Designing a minibinder against a GrpB family protein

The binder covers a surface made of two helical stretches, the edge of a sheet and several loops, where charged side chains mingle with aromatic and aliphatic ones. The target is a GrpB family protein from an unclassified Haladaptatus, and the sequence used may be one domain of it. All structures and binding effects here are computed, and only experiments could confirm them.

Target: MEDIRIEIVEYDPEWPVHFEREATRMEEILGEHVVSIEHIGSTSVPGLPAKPIVDICPVVSDMDEGRTCAELLQEAGYSPGEQDRPDDWISLGRNHDEGQQFNVHIRPRYSDAVTRYLLLREYLRDHPEAREEYGEVKRKAAENHSTDITEYTRAKSDIIQSILECARNEGYDPKIE

Starting binder, a 67-residue miniprotein and the first lead: QNKRTWKLPILGRTFILTQYEDGTYFFFDYKEQDFGFTLEADKDANILRQVIDLAEHFYKALEIVRQ

The predicted pose of the binder on its target:
């Protein structure tokens, strides 16, 4: 299995600041090739413990635009991710010398992944009790499975699916416009 | 330790399948580390067919959303 070290840290209020600065740079690089640049993942939820890696999702109209975005970002110093799925997902990374790491997830506008990212973000931003429960589940999963990504993922799977179902049932319908 | 893990390349994605001693399996897309599926195999060794069908269903659902 993959040898991944998983660390969960307390929420850092600088994460949105890092996101905004990086997103501004990306908007300059990508121009009209990108529809929007979203702050996703647990660092996008104030108060939520997370891996200290800021997840950014450049949303594109289609993956031809996605490939163009990926080329532009690579020319600007972003590194290609470990595996590419160019039909619906291109991943890249960027590590700054001062320590903030970014994961970049280029996704097509109407993908199920974008819907899931936004549902999780919006629901957890609105619901402190769900946020606290999810934070505890993540922390325990990381403590119990710090080098076992399968067991870490398995430990989080039920609560993530419950959150998504709650968000849909409560009428959350986030859109990229 | 008492589990077996496979990396399965299906439809251009890498999936992880783990088998446990109690006869259950956990299946997830390596790049979608937020959730996965718990599966049970009956007495027939048809688990690979089940995961291929599940991966194809997941991909088809994405295409429907993109319409």
């Amino acid at each position: 299995m993959e040898d991944i070290r998983i660390e969960i840290v307390e929420y850092d209020p600088e994460w949105p600041v890092h996101f905004e600065r990086e997103a501004t740079r990306m908007e300059e690089i990508l121009g009209e090739h990108v529809v929007s640049i979203e702050h996703i993942g647990s660092t996008s939820v104030p108060g939520l413990p997370a891996k200290p890696i800021v997840d950014i999702c450049p949303v594109v109209s289609d993956m031809d635009e996605g490939r163009t975005c990926a080329e532009l970002l690579q020319e600007a110093g972003y590194s290609p991710g470990e595996q590419d799925r160019p039909d619906d997902w291109i991943s890249l990374g960027r590590n700054h010398d001062e320590g903030q790491q970014f994961n970049v997830h280029i996704r097509p506008r109407y993908s199920d992944a974008v819907t899931r990212y936004l549902l999780l973000r919006e629901y957890l931003r609105d619901h402190p009790e769900a946020r606290e429960e999810y934070g505890e589940v993540k922390r325990k999963a990381a403590e119990n499975h710090s080098t076992d990504i399968t067991e870490y993922t398995r430990a989080k799977s039920d609560i993530i699916q419950s959150i998504l179902e709650c968000a849909r049932n409560e009428g959350y319908d986030p859109k990229i416009e | 330790q008492n589990k077996r893990t496979w990396k399965l390349p299906i439809l251009g994605r890498t999936f992880i399948l783990t088998q446990y001693e109690d006869g259950t399996y956990f299946f997830f897309d390596y790049k979608e580390q937020d959730f996965g599926f718990t599966l049970e195999a009956d007495k027939d060794a048809n688990i690979l067919r089940q995961v291929i069908d599940l991966a194809e269903h997941f991909y088809k659902a994405l295409e429907i959303v993109r319409q």

Substitutions always refer to the binder, and each candidate is made from the current lead and compared with it.

1. What does D29H/Q33L/F35A do to the third strand and the loop after it? The candidate is predicted to bind far worse and is dropped. In the lead, D29 forms a salt bridge with target R85, Q33 rests on target I149, and F35 lies against target R116, S157 and Q161. No reliable pose emerges, so lost charge and lost bulk are only possible explanations.

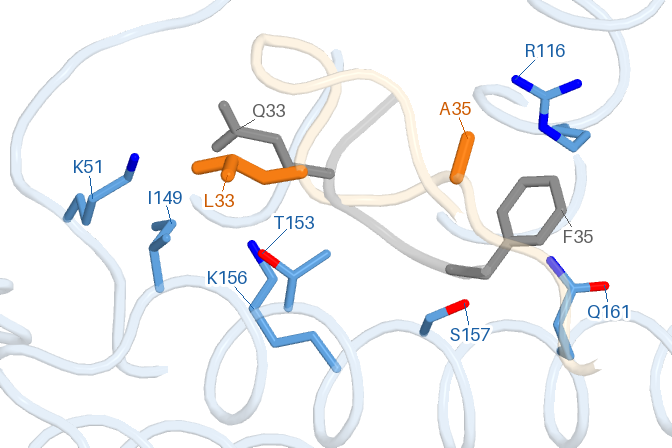
Q33L and F35A near target I149, T153 and R116, with old side chains gray, new ones orange and target residues blue. Each close-up shows one of several predicted models, with close polar atoms joined by dashes; the text goes by what most predictions agree on, which may be fewer bonds.

2. How does Q33W/F35H fare in the same loop? It is predicted to bind better and becomes the current lead. W33 keeps the contact with target I149 and reaches target I6 and Y152, a nonpolar patch that plausibly suits a broad ring. H35 hydrogen-bonds to target R116 but leaves S157 and Q161. The two effects cannot be separated.

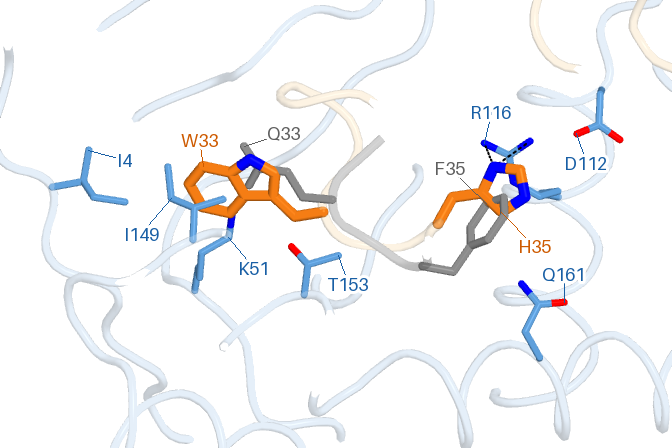
Q33W and F35H near target I4, I149 and R116.

3. What follows from H35F/T38F/V51S? Predicted binding is far better, and all three carry forward. The binder shifts, and the restored F35 finds a new site against target I40, G41, D55, H105 and Y117. Positions 38 and 51 previously made no lasting contact. Now F38 covers target S157 and Q161, and the S51 backbone hydrogen-bonds to target R116. The gain may come from the new placement as a whole.

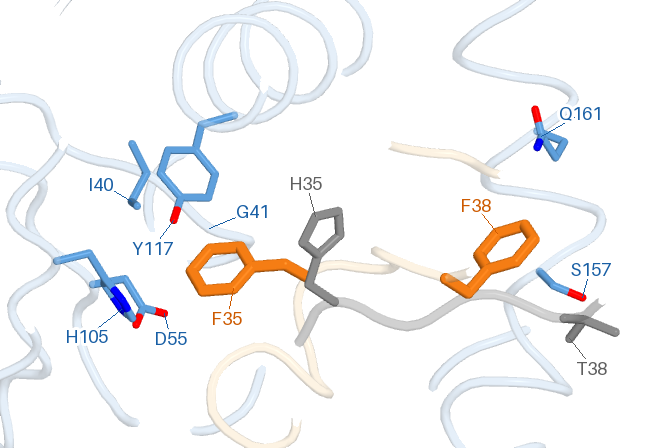
H35F and T38F near target I40, Y117 and Q161, with the old binder laid onto the new pose.

4. What about Y20I/R49S, in the second and fifth strands? The pair is predicted to destabilize the complex greatly, so the lead stands. Y20 hydrogen-bonds to target E151 and lies along R154, whereas isoleucine, lacking a hydroxyl, keeps only the R154 packing. Serine at 49 touches target Q161 but gives up arginine's salt bridge to D158 and hydrogen bond to S157.

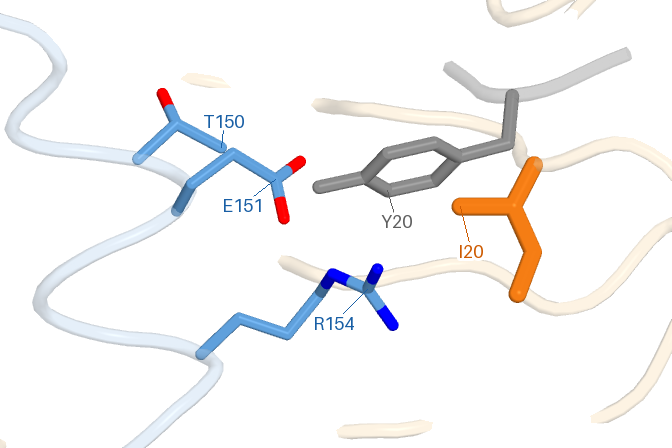
Y20I beside target T150, E151 and R154.

5. How does the binder respond to K3Y/I52V? It is predicted to bind much worse, and neither substitution is kept. On the first strand, K3 pairs with target D148 and E151, while neutral tyrosine offers only a hydrogen bond to D148. In a later loop, the shorter V52 still meets target R116 but no longer D112 or A113.

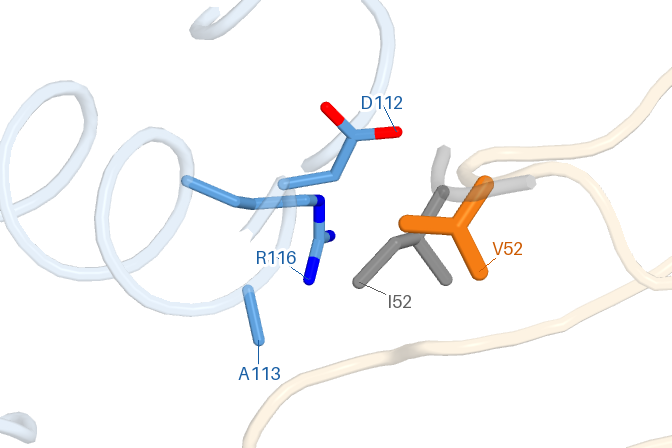
I52V beside target D112, A113 and R116.

6. And K3Y/R13L, in the first two strands? This candidate is predicted to bind far worse and is set aside. Besides K3, it removes R13, which pairs with target D88 and leans on W89, though it also sits near the like-charged R107. The modelled pose is unreliable, but losing positive charge beside acidic residues is a plausible cost.

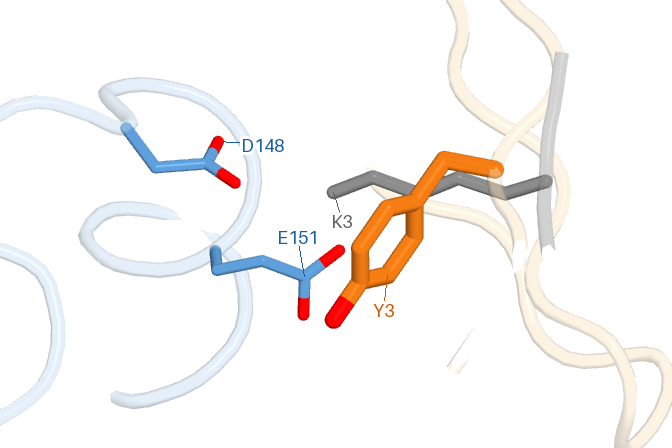
K3Y near target D148 and E151, with the variant laid onto the earlier pose.

7. What happens with G12F/F26L? A large destabilization of the complex is predicted, leaving the lead in place. G12, in a loop, only grazes target Q83, D84 and R85, while F26, on the third strand, lies against target T153 and R154. With no dependable pose, crowding at 12 cannot be told apart from loss of the ring at 26.

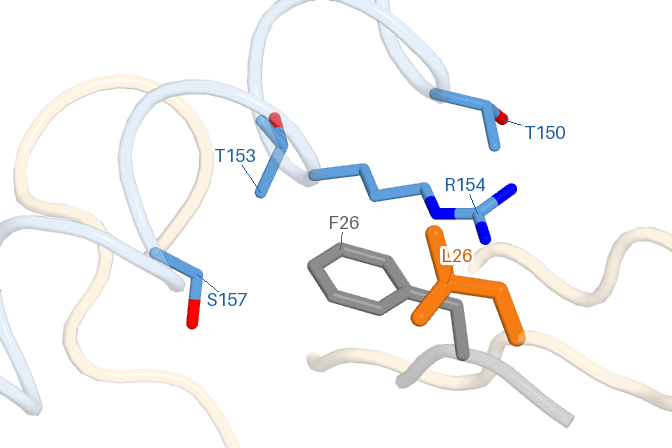
F26L near target T153 and R154.

8. Where does Y30R/D53A, affecting two loops, leave the design? It is predicted to bind far worse and goes no further. Y30 hydrogen-bonds to target E2 and packs against I4 and I149. In a shifted pose, arginine instead pairs with target E82, and position 53 loses its backbone hydrogen bond to target D112. A new salt bridge need not repay lost packing.

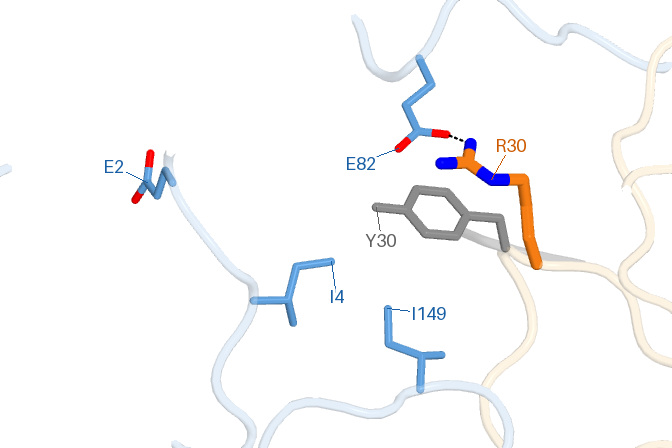
Y30R with target E2, I4, E82 and I149.

9. What is the effect of Q1R/K3L/F37L? The trio is predicted to destabilize the complex sharply and is discarded. Q1 only brushes target E151, but K3 holds the acidic pair and F37, in a loop, rests on target R116 and Y117. The binder moves, and none of the replacements keeps a steady contact.

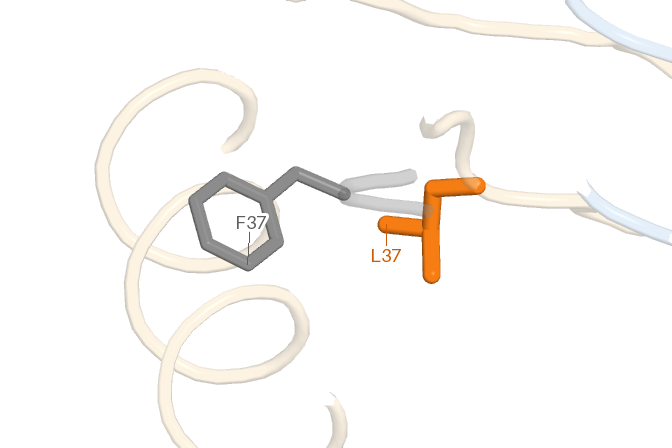
F37L, with the old binder laid onto the new pose and no target residue close enough to draw.

10. How does R13V/F28T/D29W play out on the second and third strands? It is predicted to bind much worse, so the lead holds. The arginine beside target D88 goes, as does the F28 ring covering target I149, T150 and T153, while a bulky ring replaces D29, which scarcely reaches target W89. No trustworthy pose shows which matters most.

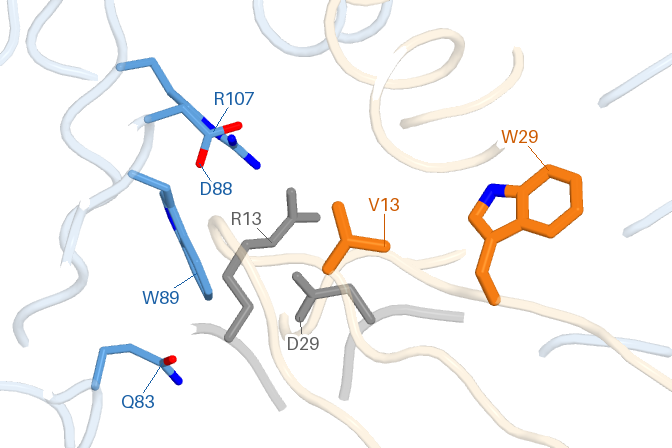
R13V and D29W near target D88, W89 and R107, with the variant laid onto the earlier pose.

11. What comes of F26Y/E32G? The binder is predicted to bind far worse, and the pair is dropped. Tyrosine adds a hydroxyl to the ring beside target T153 and R154. Glycine removes a loop side chain that pairs with target R107, hydrogen-bonds to Y117 and touches W89. That looks like the larger loss, but the pose is too uncertain to tell.

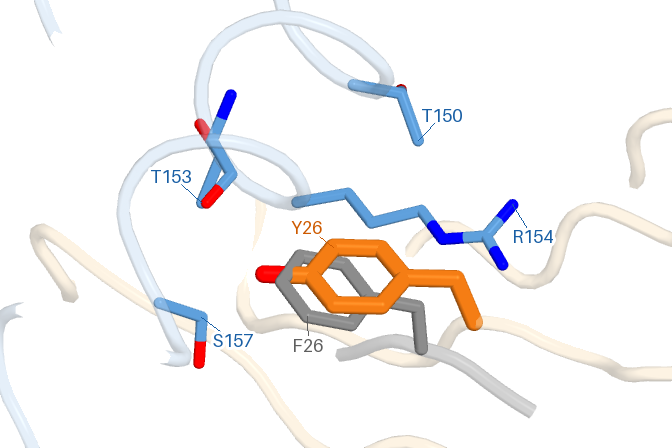
F26Y near target T153 and R154.

12. What do the loop substitutions K31R/F37L/I52L bring? The candidate is predicted to bind worse and is not kept. R31 retains lysine's contact with target W89 and adds hydrogen bonds to target S91 and the E82 backbone. However, L37 hardly reaches target R116 and misses Y117, and L52 keeps D112 but loses A113 and R116. The thinner packing may outweigh the new bonds.

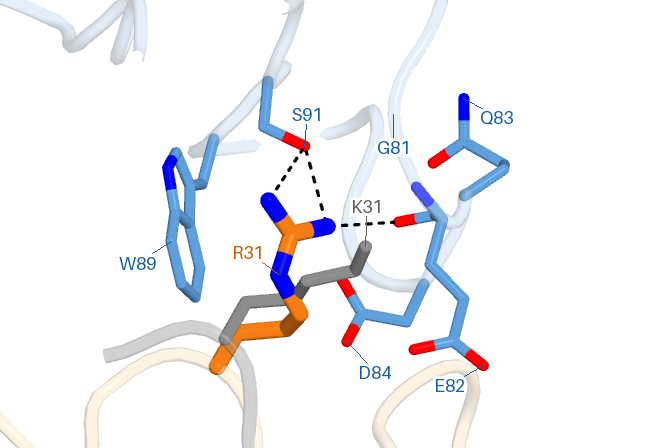
K31R among target E82, W89 and S91.

13. How is the complex affected by F35Y/S51M? The pair is predicted to destabilize it greatly, and the lead stays. The pose shifts, with Y35 lying against target R116 and L164, away from the site by I40 and G41, which may lack room for a hydroxyl. Position 51 loses its backbone hydrogen bond to target R116.

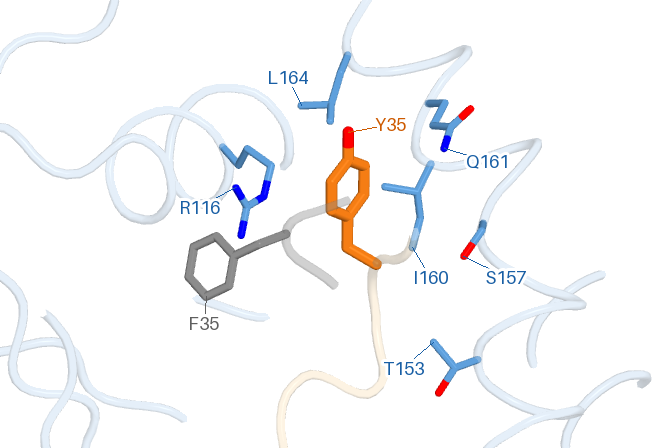
F35Y near target R116 and L164, with the old binder laid onto the new pose.

14. What of the loop neighbors G36T/F37M? Together they are predicted to bind better, giving a new current lead. Glycine only skims target K156 and I160, whereas threonine packs against both and T153, and its backbone hydrogen-bonds to R116. M37 keeps phenylalanine's contacts with target R116 and Y117 and adds W89, perhaps because its flexible chain reaches where leucine does not. R13 loses its salt bridge to target D88, so that pairing seems dispensable.

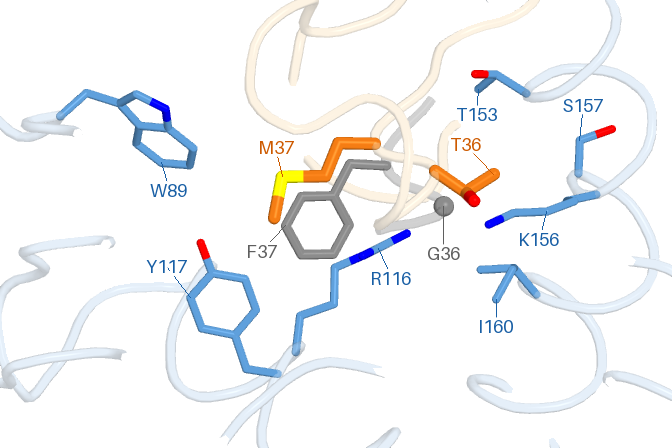
G36T and F37M among target W89, R116, Y117, K156 and I160.

15. How does Q1H/D29W/F35R compare? It is predicted to bind far worse and is set aside. Position 1 has no lasting contact either way, and W29 gains packing on target W89 and R107 and a hydrogen bond to D84. R35, however, abandons the site by target I40 and Y117 for I149, Y152 and T153, which probably costs more.

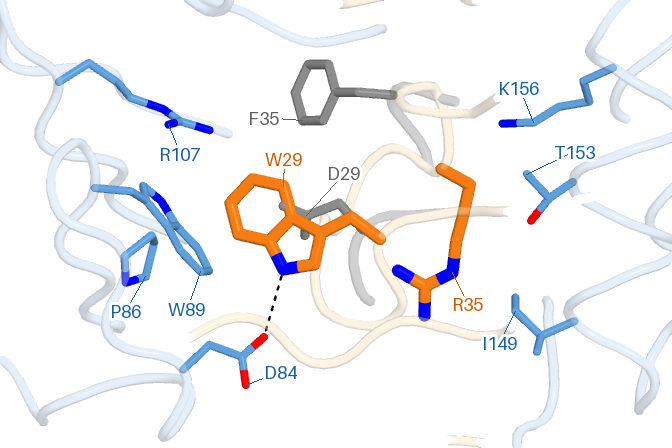
F35R and D29W with target W89, R107, I149 and T153.

16. What does T18Y/F26L/F35K do? It is predicted to destabilize the complex severely, so the lead is unchanged. The candidate enlarges T18, which touches target T150 from the second strand, removes the ring at 26 and puts a charge in place of F35. Without a credible pose, the loss cannot be assigned to any one of these.

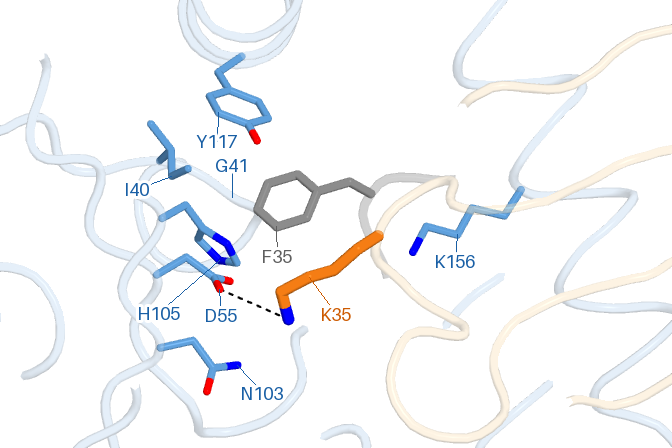
F35K near target I40, D55 and Y117.

The best design is candidate 14, which differs from the start by Q33W/G36T/F37M/T38F/V51S. It is predicted to bind far better than the start, with a confidently modelled interface.

Final binder: QNKRTWKLPILGRTFILTQYEDGTYFFFDYKEWDFTMFLEADKDANILRQSIDLAEHFYKALEIVRQ

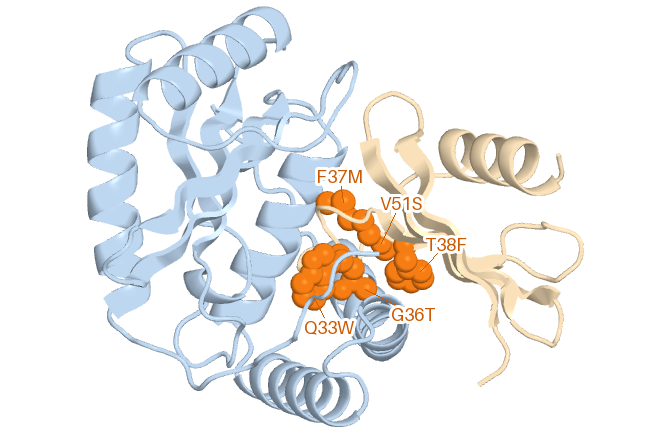
The final complex, with the target pale blue, the binder pale orange and side chains that differ from the start as orange spheres.

What does this target want from a binder? The predictions favor a closely fitted loop at binder positions 32 to 37. That means E32 facing target R107, a broad ring at 33 against target I6, I149 and Y152, and D34 paired with target K51 and K156. It also means phenylalanine at 35 by target I40 and Y117, threonine at 36 against target I160, and methionine at 37 reaching target W89.

Around that loop, the predictions favor aromatic side chains at binder positions 20, 26, 28, 30 and 38 along the target surface from I149 to Q161. They also favor positive charges at 3 and 49, facing target D148/E151 and D158, with S51 and I52 beside target R116.

Candidates that remove those charges or rings, put leucine at 37, or place tyrosine or a positive charge at 35 are predicted to bind worse, even when they gain contacts elsewhere. Because substitutions always come in groups here, each single-position preference remains an inference.